The target is the transcription termination/antitermination protein NusG from Pseudomonadota.

Target sequence: MNENVQDNVPDEVPASDAGAPAQDAAPLSVPVSNKRWYVVHVYSGMEKSVMRALTERIERAGMSEQFGQILVPTEEVVEVKNGSKSVTERRFFPGYVLVEMEMTDETWHLVKNTSKVTGFIGGKSNKPTPIPAREIDKIMQQVQEGVEKPRPKVLYEVGEQVRIKEGPFTDFNGNVEEVNYEKSKVRVTVTIFGRATPVELEFGQVEKV

Starting antibody Fv, numbered sequentially along each chain: VH: EVQLVESGGGLIQPGGSLRLSCAASGLTLSDNDMHWVRQAPGKGLEWVSVLESGGNTAYADSVKGRFTISRNNSKNTLYLQMNSLRAEDTAIYYCARLDPRGFNSWGQGTLVTVSS VL: DIQMTQSPSSVSASVGDRVTITCRASQGIFLFLAWYQQKPGKAPQLLIYASFASASGVPPRFSGSGSGTDFTLTITSLQPEDFASYYCQQSVLPDNITFGGGTKVEIK

Here is the predicted structure of the unmutated complex.
């Protein structure tokens, strides 16, 4: 008996309802829409070490599904010293780390109890205010513009530690496994959630630590 | 409750010197970034100087070389030594604490008047 | 230095009006902008920090928005105690602090 006529003939019909997939009841994938971006205050100069510590603690606690990206806002600066160019990384916002996470008592405590974290920004006491959704795109664009400055040529050696400045692994550290100078590519092993993951990157996507 | 009380303002001739004080209670100066902010009569706010908790100092270009920020930790008192004063230094001088939420503690200010 | 351009410099308004004040940074400051209220003869008081976060005790009629270079303070229903001067301030670097030029909100 199929008498649920309201669902198939709405007054204002979007075109997607004509295809009526069975997925309306329960999507198979869990979207990241449960996660919001938060501003976390840390001791100045400790931003990268906090990012690494959070990543490790999230994996150890089995909370990888409740966290997304962790971002330290930085820019590259090209300086000329004694007739040679060098790349210096400078932070836009010393003492701040942006964390994409689902806010629960457990995730709050994980972040708050991480070494060199002083707390979340916004809201009353332990109820932080997430970054408004409408502002996230602007913030992400600003961070990307800070990373896209001109890159000097640099030489990399196998076993050298590098930091990733572009792509989904931005601000992760990794070890160089292989260098291809002809194609200007480098293969870097990055530890993500406790797993060694090889990633192929261009020279401009990494920097020396 | 945090309280900041400025003192040491007054009338001085151009080229003179004054030392401002800011007595703090309810916070420890050496654990905080402490600032001087000034406001000329009828004008907006102008940042003057910082003494960071780690001891680093910085100054606005308009006062660099003439003003020196310092503190005495045992008295929990911040200072601004102002030398070679000019008419444009006439202002109310505020002592303020900056933390990640902004300037969340201010004194009531002390007036410095520089005129002949 | 990061220059902060605040507008308007003054506005005449009546109780109940919606007032919008804007602040533009000369370069990106992400969301690290604060708004202050100052009444005559008084020290400034923090209203909004991190562009959108209300300070303790601030009425809900005050709201902040913006990121990057363009920021807004909105008062949705002006009250008699809101006639004051308002300042934006950036603190991207602890040794490079700048304020906007201020906006005086006056009774019409």
């Amino acid at each position: 008996m199929n008498e649920n006529v309201q669902d198939n003939v709405p007054d204002e019909v979007p075109a997607s309802d004509a295809g009526a997939p069975a997925q309306d009841a329960a999507p198979l994938s869990v979207p990241v829409s449960n996660k919001r971006w938060y501003v976390v205050h840390v001791y100045s100069g400790m931003e990268k070490s906090v990012m690494r510590a959070l990543t490790e603690r999230i994996e150890r606690a089995g909370m990888s599904e409740q966290f997304g990206q962790i971002l330290v806002p930085t820019e590259e600066v090209v300086e000329v010293k004694n007739g040679s160019k060098s790349v210096t990384e400078r932070r836009f916002f010393p003492g701040y780390v942006l964390v994409e996470m689902e806010m629960t008592d457990e995730t709050w405590h994980l972040v708050k109890n991480t070494s060199k974290v002083t707390g979340f920004i916004g809201g009353k006491s332990n109820k932080p205010t997430p970054i408004p959704a409408r502002e996230i795109d602007k913030i992400m664009q600003q961070v990307q513009e800070g990373v896209e400055k001109p890159r000097p040529k640099v030489l990399y050696e196998v076993g050298e530690q590098v930091r990733i400045k572009e792509g989904p692994f931005t601000d992760f550290n990794g070890n160089v496994e292989e260098v291809n100078y002809e194609k200007s590519k480098v293969r870097v092993t990055v530890t993500i959630f406790g797993r060694a993951t090889p990633v192929e990157l261009e020279f401009g996507q990494v920097e020396k630590v | 409750e945090v309280q900041l009380v400025e003192s040491g303002g007054g009338l001085i001739q151009p080229g003179g010197s004054l030392r401002l004080s800011c007595a703090a209670s309810g916070l420890t100066l050496s654990d905080n970034d402490m600032h001087w902010v000034r406001q000329a009569p009828g004008k907006g706010l102008e940042w003057v100087s910082v003494l960071e908790s780690g001891g680093n100092t910085a100054y606005a270009d308009s006062v660099k070389g003439r003003f020196t920020i310092s503190r005495n930790n045992s008295k929990n008192t911040l200072y601004l030594q102002m030398n070679s004063l000019r008419a444009e230094d006439t202002a109310i001088y505020y002592c303020a604490r900056l933390d990640p939420r902004g300037f969340n503690s201010w004194g009531q200010g002390t007036l410095v008047t520089v005129s002949s | 230095d990061i220059q902060m351009t605040q507008s308007p410099s003054s506005v005449s308004a009546s109780v109940g009006d919606r007032v919008t004040i804007t602040c533009r940074a000369s370069q990106g400051i992400f969301l690290f902008l604060a708004w202050y209220q100052q009444k005559p003869g008084k020290a400034p008081q923090l209203l909004i920090y991190a562009s959108f976060a209300s300070a303790s005790g601030v009425p809900p009629r005050f709201s902040g928005s913006g990121s990057g270079t363009d920021f807004t303070l909105t008062i949705t229903s002006l009250q008699p105690e809101d006639f004051a001067s308002y300042y934006c301030q950036q603190s991207v670097l602890p040794d490079n602090i700048t304020f906007g030029g201020g906006t005086k909100v006056e009774i019409k």

All structures and binding outcomes here are computed predictions; none has been measured.

## Variant 1

If light-chain L31Y were the only difference from the starting design, would binding remain the same? No, it is predicted to decrease. This CDR-L1 mutation replaces a branched aliphatic side chain with a larger aromatic one. Neither design can be placed reliably on the target, so contacts offer no explanation.

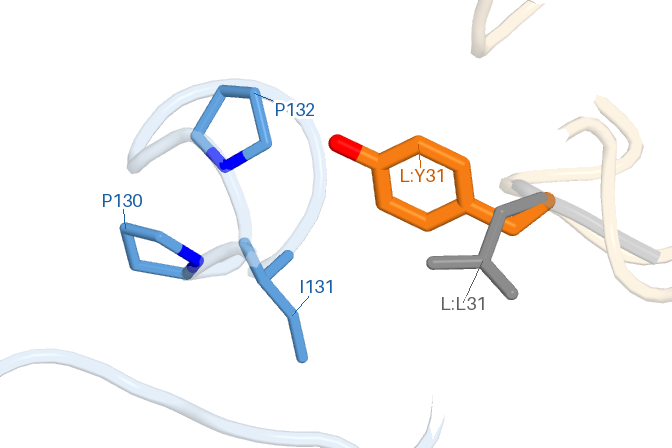
Light-chain L31Y near target P130, I131 and P132, with the old binder overlaid on the new pose, the old side chain gray, the new one orange and target residues blue. Only one of the repeated predictions is pictured each time, with dashes for its possible hydrogen bonds; a bond that most other predictions lack is treated as absent in the text.

## Variant 2

Is a variant with light-chain G28R, F30Y and Y49R likely to gain or lose affinity? It is predicted to lose affinity. CDR-L1 acquires a positive charge and a hydroxyl, and framework position 49 becomes charged too. The binding geometry remains uncertain, and the effects cannot be separated.

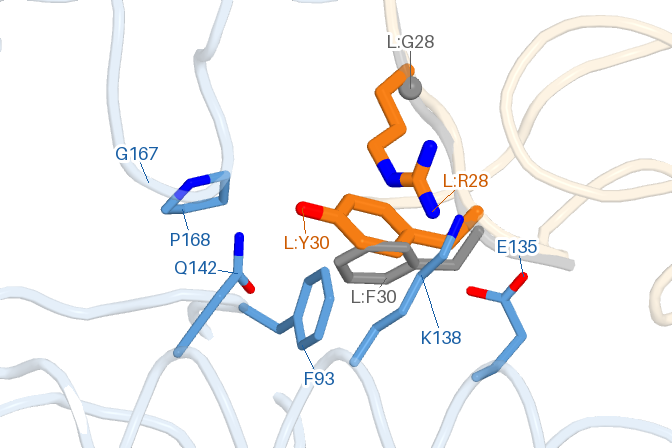
Light-chain F30Y and G28R, overlaid on the new pose near target F93, E135, K138 and Q142.

## Variant 3

Does light-chain Y49W compromise recognition of the target? Yes, modelled recognition suffers. Tryptophan enlarges this framework aromatic and removes its hydroxyl, but without a dependable pose it is unclear which difference matters.

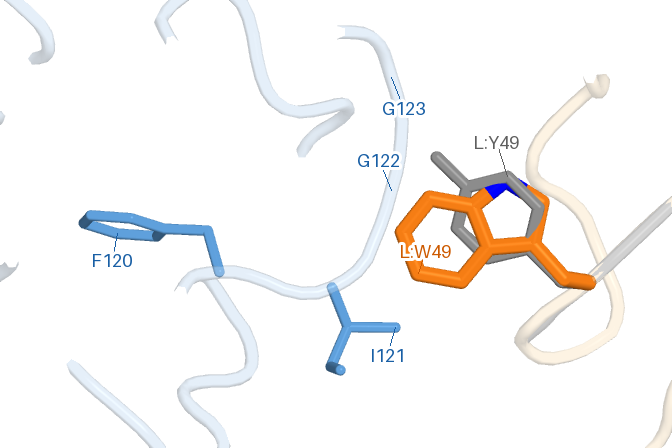
Light-chain Y49W, overlaid on the new pose near target F120, I121 and G122.

## Variant 4

Is binding lower or higher after light-chain I29M and L31K? Lower, by prediction. Both CDR-L1 side chains become more flexible, and one gains a charge. The antibody still has no well-defined position on the target.

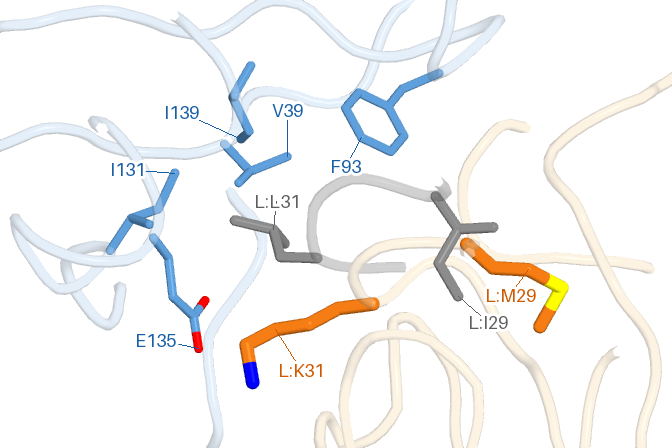
Light-chain L31K and I29M near target V39, F93, E135 and I139.

## Variant 5

What's the binding outcome of light-chain F30Y, L31F and F32L? A predicted reduction. Redistributing the aromatic rings along CDR-L1 leaves the pose unresolved, so the cause is unknown.

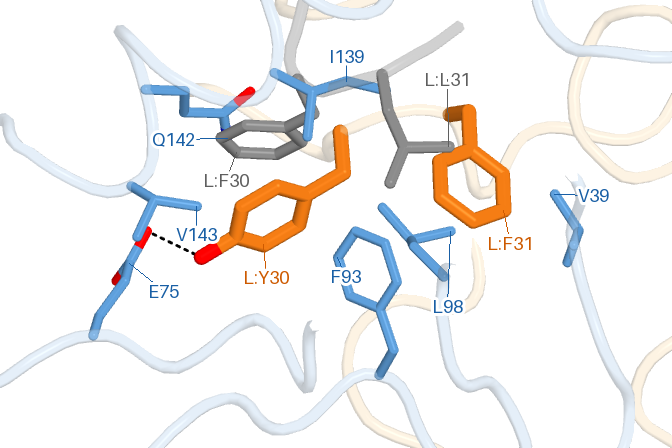
Light-chain F30Y and L31F near target F93, L98, I139 and V143.

## Variant 6

If light-chain I29S and L31V were the only differences, would binding hold steady? No, it is expected to fall. Both mutations remove hydrophobic bulk from CDR-L1, again with no trustworthy contacts to interpret. The starting design remains the running best.

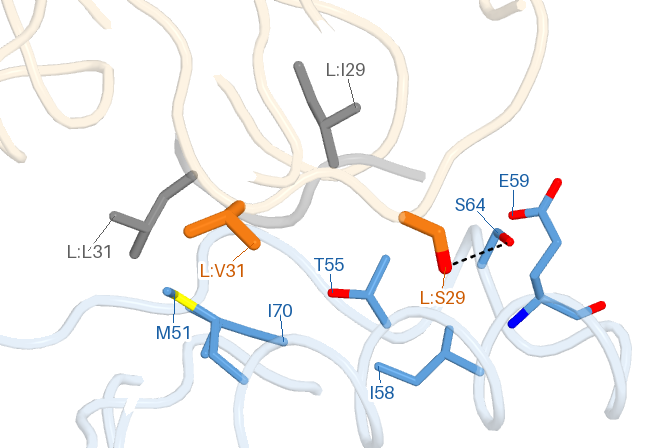
Light-chain L31V and I29S, overlaid on the new pose near target M51, T55, I58 and E59.

## Variant 7

Is the light-chain F32H variant likely to gain or lose affinity? It is predicted to gain a great deal, and becomes the running best. Where the phenylalanine design has no reliable pose, this one does: H32 in CDR-L1 rests against target F93 and Y96 and hydrogen-bonds to the backbone of target P94.

Histidine keeps a flat ring for packing while adding nitrogens that can form hydrogen bonds. That combination plausibly suits a site where a polar backbone group lies beside aromatic side chains.

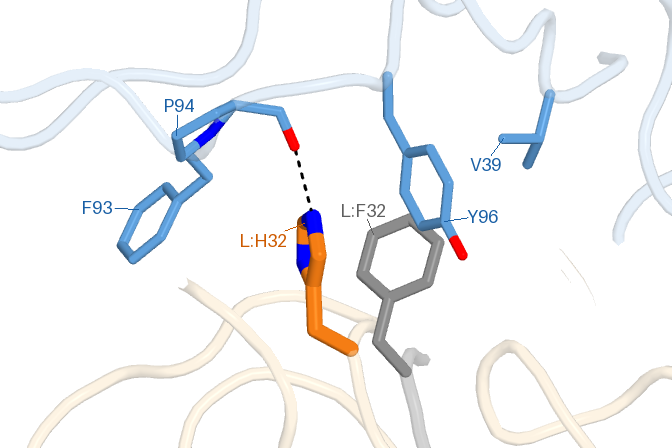
Light-chain F32H near target V39, F93, P94 and Y96.

## Variant 8

Does light-chain F52Y compromise recognition? No, predicted recognition is essentially unaffected, and the running best stays. Either ring at this CDR-L2 position lies against target V39, T129, P130, I131 and P132. The added hydroxyl makes no new interaction, which suggests that the ring does the work.

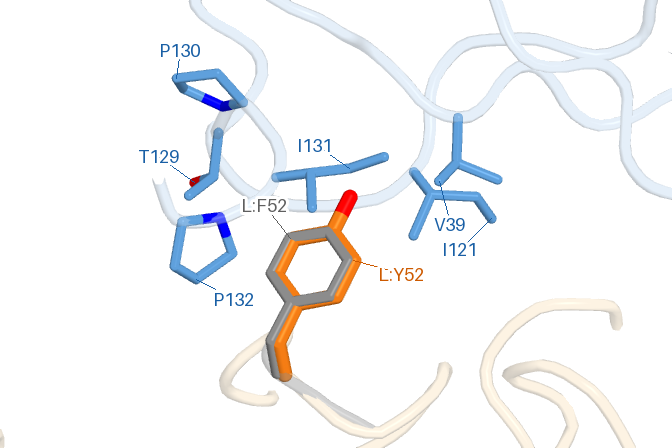
Light-chain F52Y near target V39 and T129 through P132.

## Variant 9

Is binding lower or higher after heavy-chain E52Y together with light-chain F52Y? Higher in the prediction, and both mutations are carried forward. Light-chain Y52 keeps the same packing and now hydrogen-bonds to the backbone of target T129. Heavy-chain position 52, in CDR-H2, has no stable target contact before or after.

Since the light-chain mutation alone is neutral, the gain appears to need heavy-chain E52Y, either by itself or in combination. Its effect is presumably indirect.

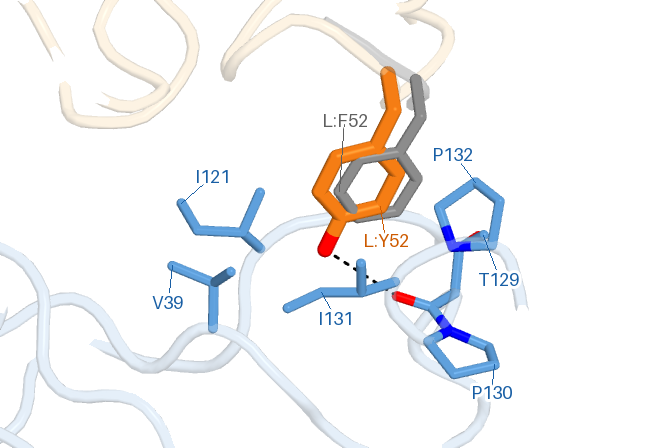
Light-chain F52Y near target V39, I121 and T129 through P132.

## Variant 10

What's the binding outcome of light-chain F30A and D95S? A large predicted reduction, with no reliable pose left. In the running best, light-chain F30 nestles among target P73, F93, Y96, L98, I139 and V143, whereas D95 in CDR-L3 has no lasting contact. Alanine is probably too small for that hydrophobic patch, although neither mutation is tested alone.

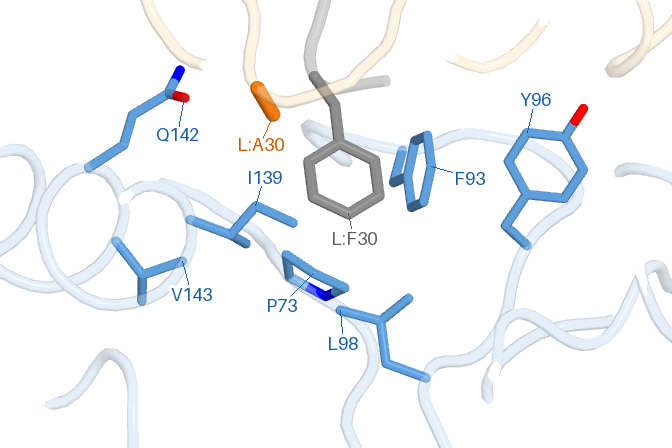
Light-chain F30A near target P73, F93, Y96, L98, I139 and V143.

## Variant 11

If heavy-chain P100G and light-chain G28N and A50I were the only differences from the running best, would binding remain the same? No, it is predicted to drop sharply, and the pose becomes uncertain.

Beforehand, P100 in CDR-H3 meets target H41, A50 in CDR-L2 sits against target Y96, and G28 in CDR-L1 grazes target E75, R91 and F93. Glycine may loosen the heavy-chain loop, while the larger light-chain residues may crowd the interface.

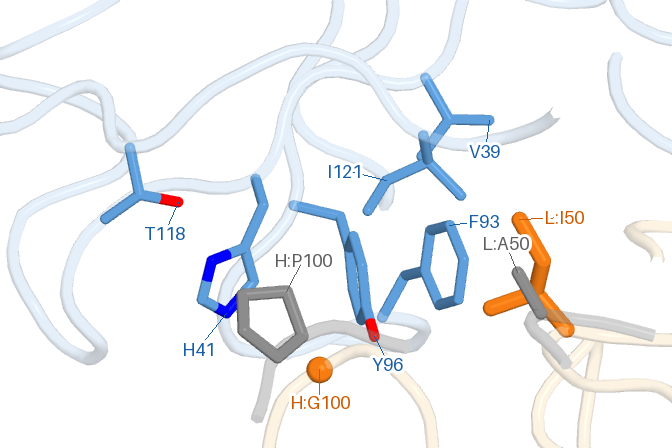
Light-chain A50I and heavy-chain P100G near target H41, Y96 and I121.

## Variant 12

Is a variant with heavy-chain P100Y and light-chain I29Y and F30V likely to gain or lose affinity? It is expected to lose heavily, and no longer docks in a dependable way.

Bulky tyrosines replace the proline against target H41 and an isoleucine that only brushes target F93. Valine removes the ring from the hydrophobic patch around target L98. As in variant 10, shrinking light-chain F30 is a plausible but unproven cause.

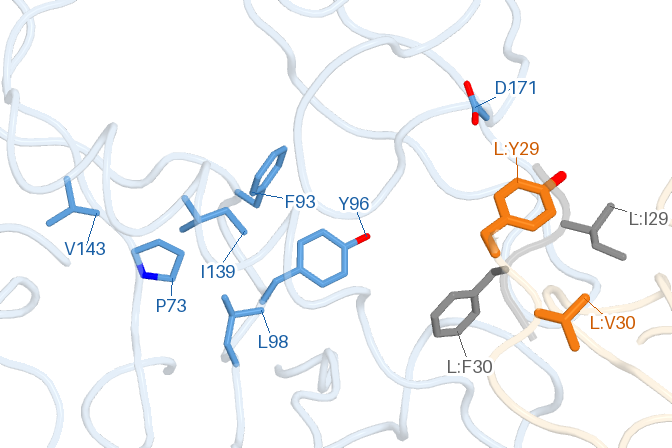
Light-chain F30V and I29Y near target P73, F93, Y96 and L98.

## Variant 13

Do heavy-chain N56S and light-chain D95N and N96P compromise recognition? No, predicted recognition improves, and all three enter the running best. These CDR-H2 and CDR-L3 positions make no persistent contact before or after, so their contacts do not explain the gain. The pose shifts, perhaps because losing a charge and adding a rigid proline reshapes CDR-L3.

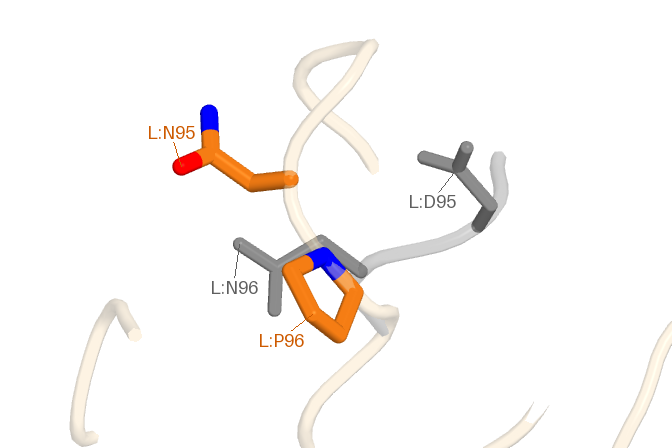
Light-chain D95N and N96P, overlaid on the new pose, with no target residue close enough to draw.

## Variant 14

Is binding lower or higher after heavy-chain G54N and light-chain P94V? Much lower, as modelled. Neither position, in CDR-H2 and CDR-L3 respectively, steadily touches the target in either design, yet the pose moves. Light-chain Q27 loses target R91 and light-chain F30 loses target V143, while the light-chain G66 backbone gains a hydrogen bond to target E135.

Glycine and proline have unusual backbone preferences, so replacing them may disturb loop shapes that support the interface.

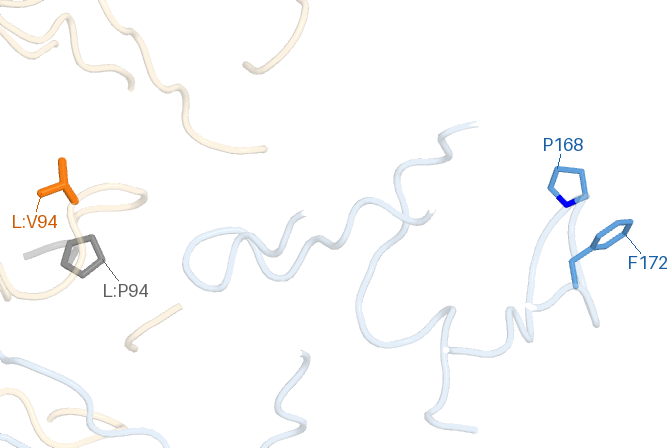
Light-chain P94V near target P168 and F172.

## Variant 15

What's the binding outcome of heavy-chain R101S with light-chain Y49R and Y52K? A steep predicted reduction, in a different pose. Previously, light-chain Y49 lies against target I121 and hydrogen-bonds to the target G122 backbone, while light-chain Y52 covers target V39 and P130 through P132.

Now light-chain R49 forms salt bridges with target E76 and E89, and light-chain K52 with target E148. Heavy-chain position 101, in CDR-H3, trades a glancing contact with target F120 for one with E89. The new charge pairs apparently cannot make up for the lost aromatic packing.

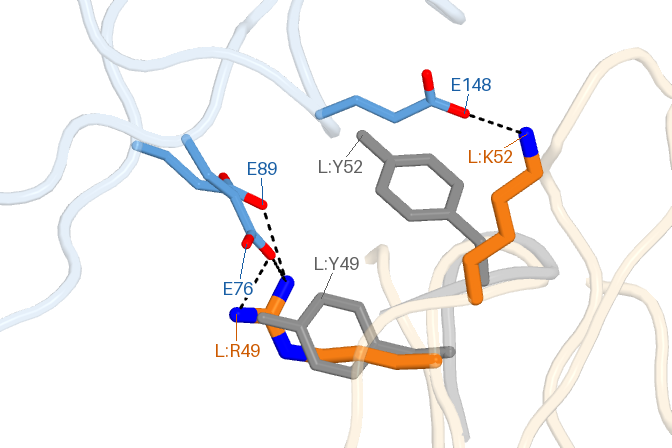
Light-chain Y52K and Y49R, overlaid on the new pose near target E76, E89 and E148.

## Variant 16

If light-chain H32Y and Y52F were the only differences from the running best, would binding stay the same? No, it is predicted to decrease greatly. Light-chain Y32 keeps the histidine's contacts and adds a hydrogen bond to the target F93 backbone. Light-chain F52 covers the same patch as before, plus target T129.

However, the pose shifts. Light-chain Q27 loses target R91 and light-chain L31 loses target Y96, while light-chain G66 and S67 gain hydrogen bonds to target E135. Because variant 8 finds the two rings at light-chain 52 interchangeable, the bulkier Y32 is the likelier cause, though that comparison uses an earlier background.

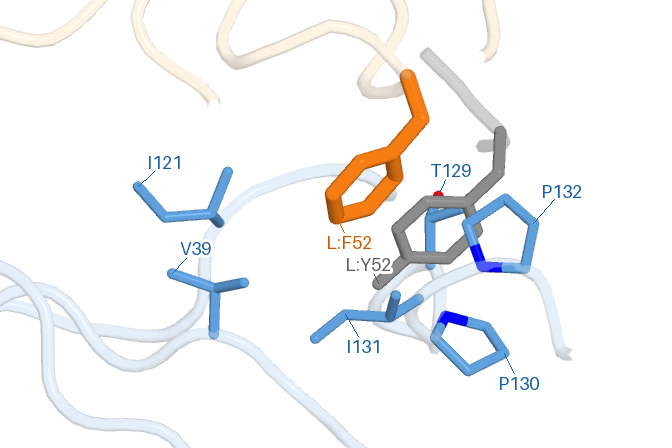
Light-chain Y52F near target V39, I121 and T129 through P132.

## What the target favors

The best design overall is variant 13, predicted to bind far better than the start. It carries heavy-chain E52Y and N56S and light-chain F32H, F52Y, D95N and N96P.

Final sequence: VH: EVQLVESGGGLIQPGGSLRLSCAASGLTLSDNDMHWVRQAPGKGLEWVSVLYSGGSTAYADSVKGRFTISRNNSKNTLYLQMNSLRAEDTAIYYCARLDPRGFNSWGQGTLVTVSS VL: DIQMTQSPSSVSASVGDRVTITCRASQGIFLHLAWYQQKPGKAPQLLIYASYASASGVPPRFSGSGSGTDFTLTITSLQPEDFASYYCQQSVLPNPITFGGGTKVEIK

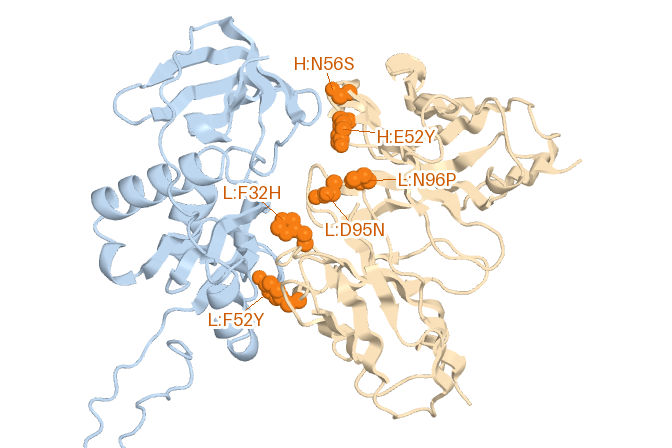
The final complex, with the target pale blue, the binder pale orange and side chains that differ from the start as orange spheres.

The predictions favor an interface carried mainly by the light chain. They prefer its position 32 to be histidine, pairing compact packing on target F93 and Y96 with a hydrogen bond to the target P94 backbone. They also favor light-chain F30 in the hydrophobic patch around target L98, light-chain L31 against target Y96 and I139, and light-chain Y49 at target I121 and G122. Light-chain 52 suits an aromatic ring over target V39 and P130 through P132; its hydrogen bond to target T129 is absent from the final model.

Around this core, light-chain Q27, A50 and V92 meet target R91, Y96 and F93 respectively, light-chain S67 hydrogen-bonds to target Q142, and heavy-chain P100 rests on target H41.

With the caution that these mutations come in combinations, the predictions disfavor shrinking light-chain F30, enlarging light-chain H32 or A50, placing positive charges at light-chain 49 and 52, and replacing the loop glycines and prolines tested. They favor preserving close hydrophobic packing over gaining hydrogen bonds or salt bridges at its expense.